Side-chain swaps in a minibinder modelled against a Barnesiella DUF3575 domain-containing protein

The starting design was a 94-residue minibinder with three helices set against a DUF3575 domain-containing protein from Barnesiella. All structures and outcomes were computed, with a model's rating of the interface standing in for measurements of binding.

Target sequence: MKKVFNKCFIILGVILNIQMVNAQRVALKSNLIDWATLSPNLAVEMRLNQRLTLDISAAANPFSFTIADMKATHFRFQPELRYWFNRPMARHFMGISLLGGLYNVKFKEHLYEGDIWAAGLTYGYAFVLSRHWNMEATLGIGMAKLRAFDYREGEEKPATPNLSKWSPVPIRLGLSFSYIFK

Starting design: DHHHYDFDYYFYYYYHFFFFFFFFFFAYFLFKDEYREAFELALDDAGGGHLSAADLFELVELLFLIERYADDDDEDDKEFYKDLIAEYNEILRR

Here is the predicted structure of the unmutated complex.
């Protein structure tokens, strides 16, 4: 395990704790669309000031089901900085988001193991359902770089990634429930 | 490998049936009564009124936001509370 990765996690944890200690408004969220696609997920969103929030989300599909001769698993991590036109965590927002992810796909006799890095713009709307609950709809578009090892099942994995591609992607497609702490 | 597909398809169908059933009843039962109560309060404040449906839904949203900020210690949140009250009263004057 690389020490740089661990240092980044520690720094992020300290930043999040500082925000929570300062009595900032925090929400715990989960995206129903991801659950519907067999992707357990969780997000934490915190208010940074009167207009900005930081949303940090993670999702994974760890299930190895074969559907239509394809088996796919993935993990992704997606920070997003959001600007709210009215008040934090209500009504319209726009944002910028980064996405990093890992995937493993088997299609017929081919294995694709790789990573994805993306950045993009988001837009969404938070419906206020009660004092503590929101439902949030989010759409985003961006550009991603995908890298992969592409090889046949039963053969040795290549020494270096042999697939690399830039592609436009829907960086976020969300319908989330959000619980806002006080 | 037909036997493997049969298990995956059965799990797939039961998984989606659970989530469809959960989403339907979660949203309906969790929020219908609270929303109805807030809507009735907004109607009462409007005096049985002539406000549009869009205005009434906006009043309900504002009632929930006012509740979120009502007991806040943060000076920024107290400003939000004041602004929310003013916005609520502005809609009532329509």

The binder's first helix laid aromatic side chains along the target's Leu32, Trp35, Phe65 and Trp133. Its second helix crossed target residues 128–131, while acidic groups on the second and third helices and their connecting loop met the target's Arg25, Arg47, Arg87 and Arg91. Each step made several binder swaps and was compared with the parent sequence, the best design up to that point.

Step 1, p.Tyr5Arg/p.Phe23Tyr/p.Phe64Met, came out behind in the prediction. In the first helix, Arg5 lost the tyrosine's contacts with target Thr66 and Asp69, while Tyr23 added target Phe177. In the second, Met64 kept target Val128 and Ser130 but lost Leu129. The losses may have outweighed the gain.

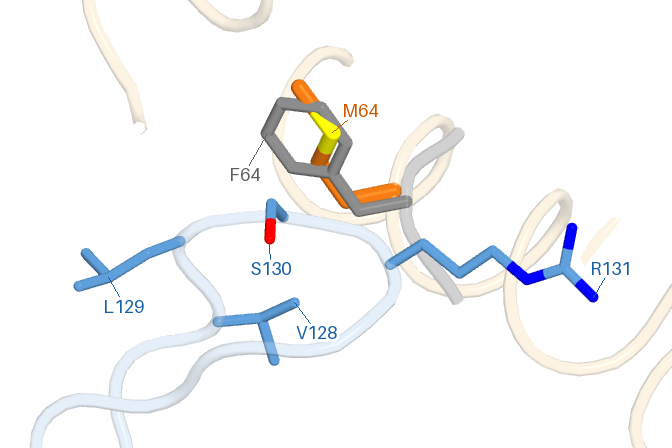
The p.Phe64Met swap beside target Val128, Leu129 and Ser130, with the old side chain gray, the new one orange and target residues blue. Each close-up shows one of several predicted models, with close polar atoms joined by dashes; the text goes by what most predictions agree on, which may be fewer bonds.

Step 2, p.Glu58Tyr/p.Glu61Arg/p.Asp83Ser, was inferior by the score. Both second-helix glutamates had formed salt bridges with target Arg91. Tyr58 offered only a hydrogen bond, Arg61 lay against target Phe127 instead, and Ser83 gave up a marginal contact. Losing the negative charge around Arg91 was the likely cost.

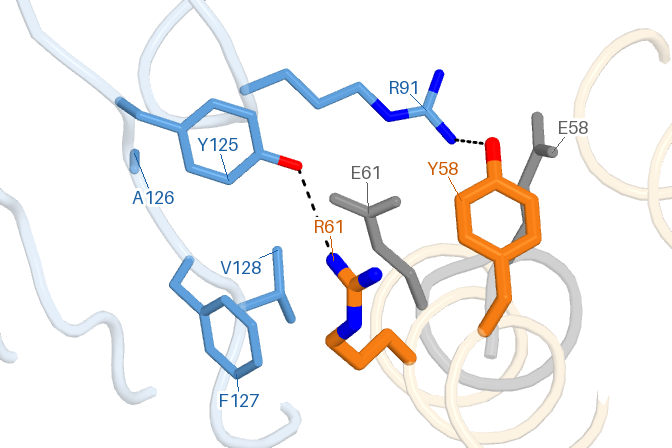
The p.Glu58Tyr/p.Glu61Arg swaps near target Arg91 and Phe127.

In step 3, p.Phe64Leu/p.Ala70Glu/p.Asp72Ser was more likely to bind, by the model. Leu64 covered target Val128, Leu129 and Ser130 as phenylalanine had. In the loop, Glu70 gained a backbone hydrogen bond to target Lys182, while Ser72 surrendered a salt bridge to target Arg25. The binder's Arg68 also reached the target's Met89 backbone. The smaller leucine may have let the helix settle, although no swap was isolated. All three entered the parent sequence.

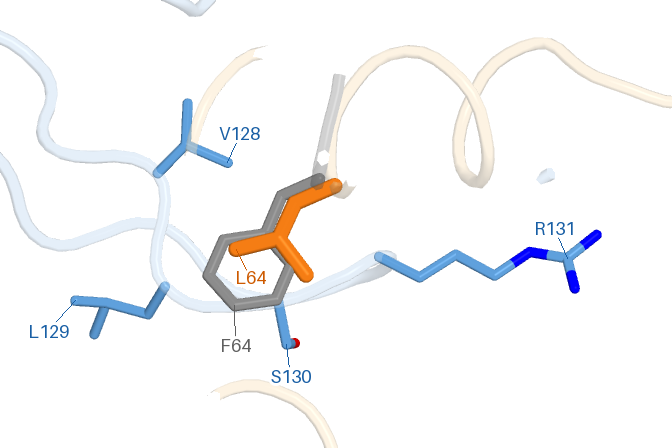
The p.Phe64Leu swap against target Val128, Leu129 and Ser130.

Step 4, p.Leu30Asp/p.Leu65Gln, came out ahead in the prediction. Asp30, in the first helix, still rested on target Trp133 and added a hydrogen bond to it. Gln65, in the second, left target Ala90 but kept Val128 and hydrogen-bonded to Arg87. Both sites plausibly suited side chains that could pack and also accept a hydrogen bond. Both swaps were carried forward.

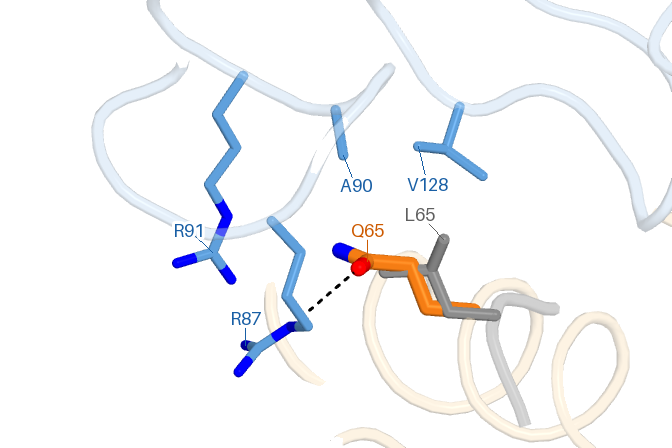
The p.Leu65Gln swap among target Arg87, Ala90 and Val128.

Step 5, p.His16Phe/p.Asp30Val/p.Leu64Asn, was far inferior by the score. Phe16 lost the histidine's hydrogen bond to the target's Trp35 backbone and its packing on Trp35 and Leu38. Val30 could not hydrogen-bond to target Trp133, and polar Asn64 retained only target Ser130, abandoning hydrophobic Val128 and Leu129. Simultaneous losses at separate sites probably explained the large drop.

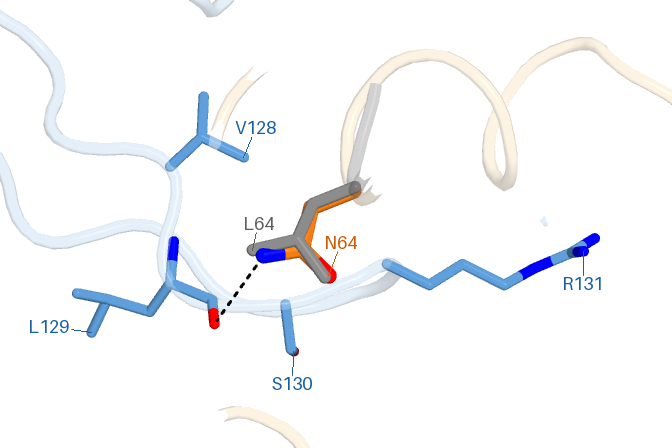
The p.Leu64Asn swap beside target Val128, Leu129 and Ser130.

With p.Phe17Val/p.Glu34Leu/p.Arg68Gln, step 6 fell far behind in the prediction. Position 17 had only grazed the target, but Leu34 lost the glutamate's contacts with target Arg131. The second helix's Arg68 had hydrogen-bonded to the backbones of target Met89, Ser130, Arg131 and Trp133, and of these Gln68 kept only Ser130. Glutamine presumably lacked the reach and donor groups to replace arginine.

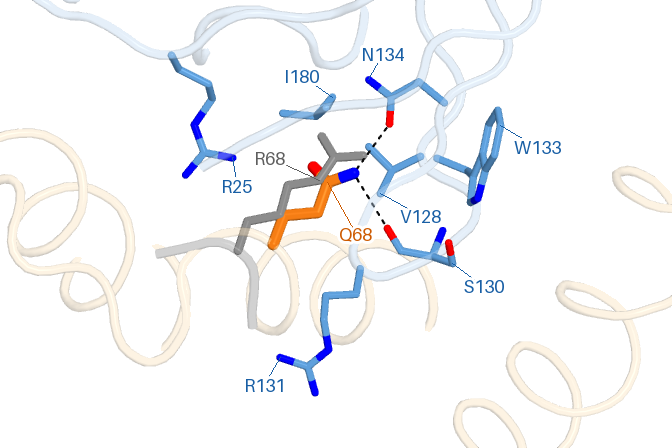
The p.Arg68Gln swap near target Ser130, Arg131, Trp133 and Asn134.

Step 7, p.Lys32Pro/p.Asp83Gln, was less likely to bind, by the model. Gln83 gained a hydrogen bond to target Arg87, and position 32 made no lasting contact in either form. However, the binder shifted, and its Tyr12 and His16 lost their hydrogen bonds to the target backbone. Proline, which lacks a backbone amide hydrogen, may have distorted the first helix.

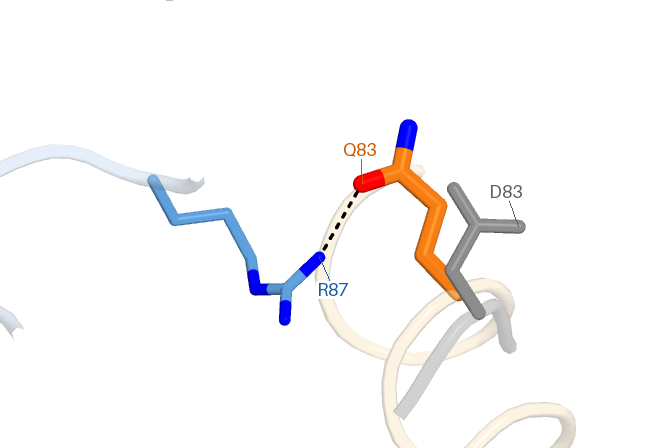
The p.Asp83Gln swap beside target Arg87.

In step 8, p.His16Ile/p.Tyr35Met/p.Leu84Glu proved inferior by the score. Ile16 packed on target Trp35 and Pro40 but lost the backbone hydrogen bond. Met35 preserved contact with target Leu129. Glu84, in the third helix, gained a salt bridge to target Arg87, while the binder's Gln65 lost its bond to that arginine. The added charge pairing apparently failed to compensate.

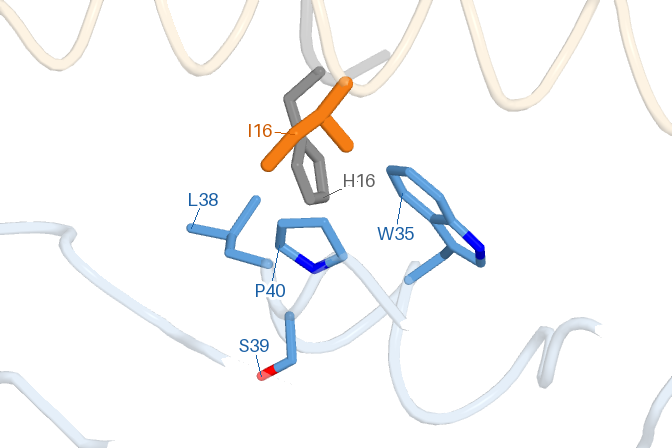
The p.His16Ile swap near target Trp35, Leu38 and Pro40.

Step 9, p.Leu64Pro/p.Glu67Met, finished behind the parent sequence in the prediction. Pro64 touched the same target residues as leucine but may have strained the second helix. Uncharged Met67 lost the glutamate's salt bridge to target Arg131, and the binder's Glu58 lost its own to target Arg91.

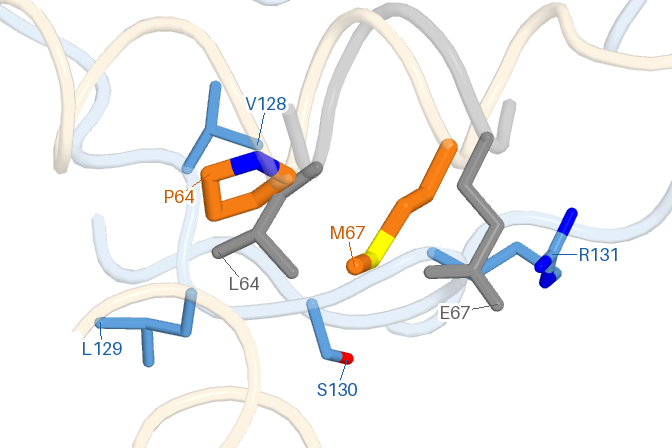
The p.Leu64Pro/p.Glu67Met swaps along target Val128 to Arg131.

For step 10, p.Glu58Arg/p.Leu64Phe/p.Arg68His, the model made binding less likely. Arg58 put positive charge beside target Arg91 in place of a salt bridge. The restored Phe64 kept leucine's partners, but the short His68 retained only a hydrogen bond to the target's Arg131 backbone. Repulsion and lost hydrogen bonds probably both contributed.

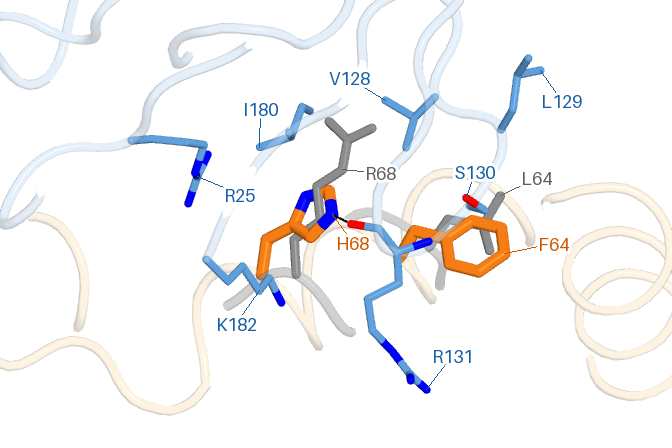
The p.Leu64Phe/p.Arg68His swaps near target Val128, Ser130 and Arg131.

Step 11, p.Asp77Lys/p.Glu87Gln, was inferior by the score. In the third helix, Asp77 had bridged target Arg25 and Arg47, whereas Lys77 confronted both with like charge. The binder's Gln87 no longer formed a salt bridge with the target's Arg87. This basic surface appeared to favor acidic partners.

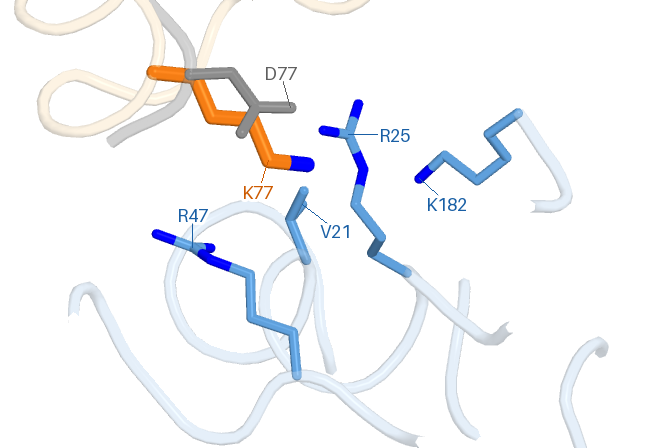
The p.Asp77Lys swap near target Arg25 and Arg47.

In step 12, p.His16Gln/p.Gln65Met/p.Leu84Gln came out behind in the prediction. Gln16 reproduced the histidine's contacts, and Gln84 still lay on target Arg87. Met65 resembled the original leucine, packing on target Ala90 and Val128 without a hydrogen bond to Arg87. That loss, with fewer contacts from the binder's Glu67 and Arg68, offered a possible explanation.

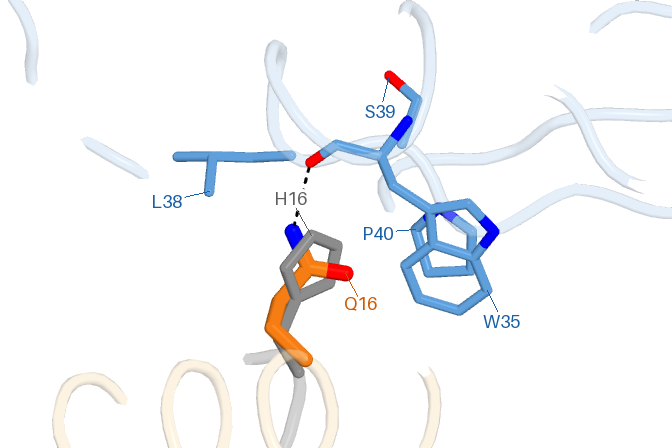
The p.His16Gln swap beside target Trp35 and Leu38.

Step 13, p.Phe31Glu/p.Glu67Arg, was less likely to bind, by the model. In the first helix, Glu31 traded packing on target Leu129 for hydrogen bonds to Ser130 and His132. Arg67 turned a salt bridge with target Arg131 into a like-charge encounter, and the binder shifted position. The new polar contacts seemingly could not offset these changes.

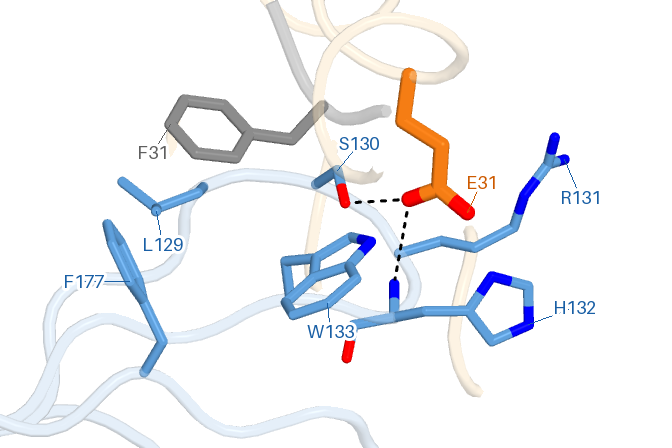
The p.Phe31Glu swap among target Leu129, Ser130, His132 and Trp133.

Step 14, p.Tyr5Arg/p.Leu64Met/p.Glu67Asn, was inferior to the parent sequence by the score. Tyr5 now only brushed the target, so Arg5 gave up little. Met64 again missed target Leu129, and neutral Asn67 touched target Arg131 without a salt bridge, making the second helix the likelier source of the decline.

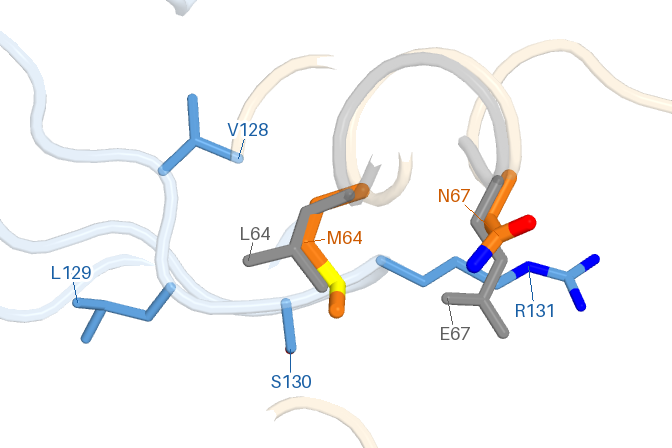
The p.Leu64Met/p.Glu67Asn swaps along target Val128 to Arg131.

In step 15, p.Phe23Leu/p.Glu34Pro came out about level in the prediction, and the parent sequence was retained. Leu23 kept target Phe177 and exchanged Ser30 and Trp133 for Leu32, remaining in hydrophobic surroundings. Pro34 lost the glutamate's contacts with target Arg131. The contacts did not explain this tolerance, but it suggested that losing Glu34 was not the main cost in step 6.

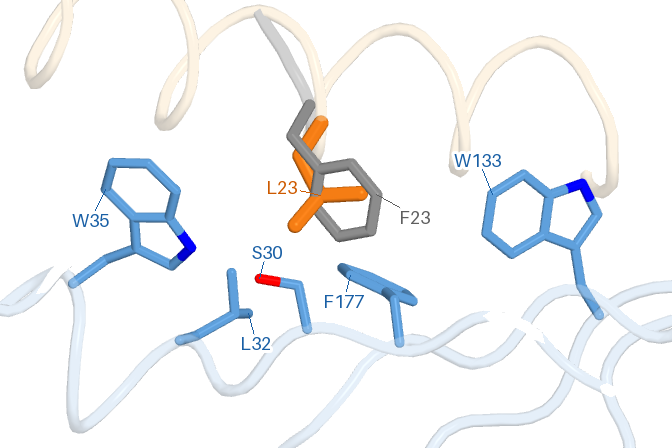
The p.Phe23Leu swap near target Leu32, Trp133 and Phe177.

Step 16, p.Arg68Tyr/p.Asp83Glu, came out behind in the prediction. Tyr68 packed on target Arg25, Arg131 and Ile180 but made none of the arginine's hydrogen bonds. Glu83 gained a salt bridge to target Arg87. Aromatic packing and an extra charge pair apparently could not replace the lost network.

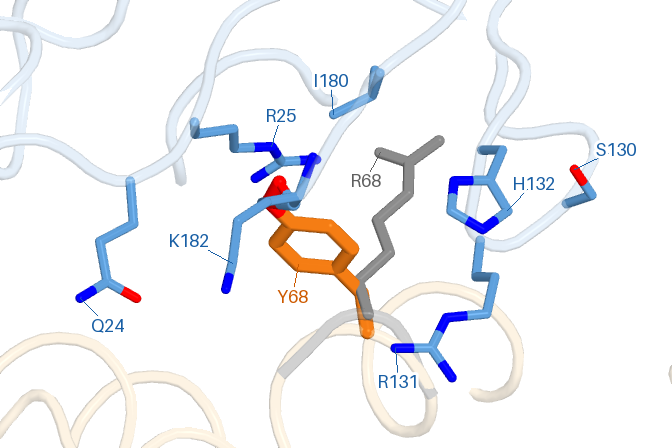
The p.Arg68Tyr swap near target Arg25, Arg131 and Ile180.

The best design overall was that of step 4, carrying p.Leu30Asp/p.Phe64Leu/p.Leu65Gln/p.Ala70Glu/p.Asp72Ser. It was far superior to the start by the score, and its interface was predicted with confidence.

Final design: DHHHYDFDYYFYYYYHFFFFFFFFFFAYFDFKDEYREAFELALDDAGGGHLSAADLFELVELLLQIERYEDSDDEDDKEFYKDLIAEYNEILRR

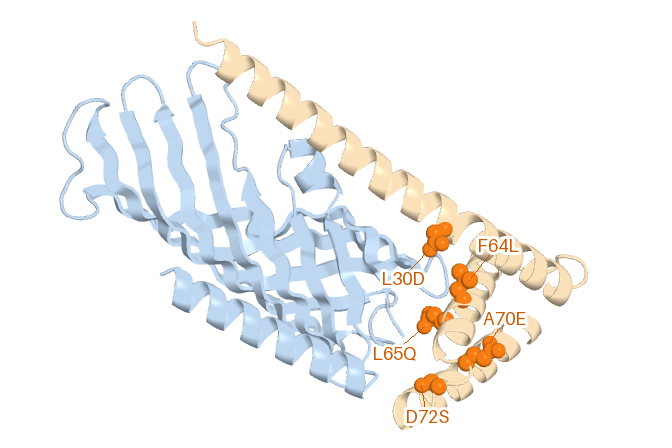
The whole final complex, with the target pale blue, the binder pale orange and side chains that differ from the start shown as orange spheres.

Because swaps came in groups, individual preferences remained inferences. On the second helix, the predictions favored Arg68, donating hydrogen bonds to the target backbone around Ser130 to Trp133, and hydrophobic Leu64 covering target Val128 and Leu129. They favored acids at binder positions 58 and 61 for target Arg91, at 67 for Arg131, at 77 for Arg25 and Arg47, and at 87 for Arg87. Hydrogen-bonding side chains appeared to suit binder positions 16, 30 and 65, facing target Trp35, Trp133 and Arg87 respectively, alongside hydrophobic packing from binder positions 23 and 31.

The predictions disfavored designs that replaced Arg68, removed those acids or set positive charges against the target's arginines. Asparagine or methionine at binder position 64 and proline at 32 or 64 also belonged to inferior designs, and extra bonds to target Arg87 from position 83 or 84 did not make up for disruption elsewhere.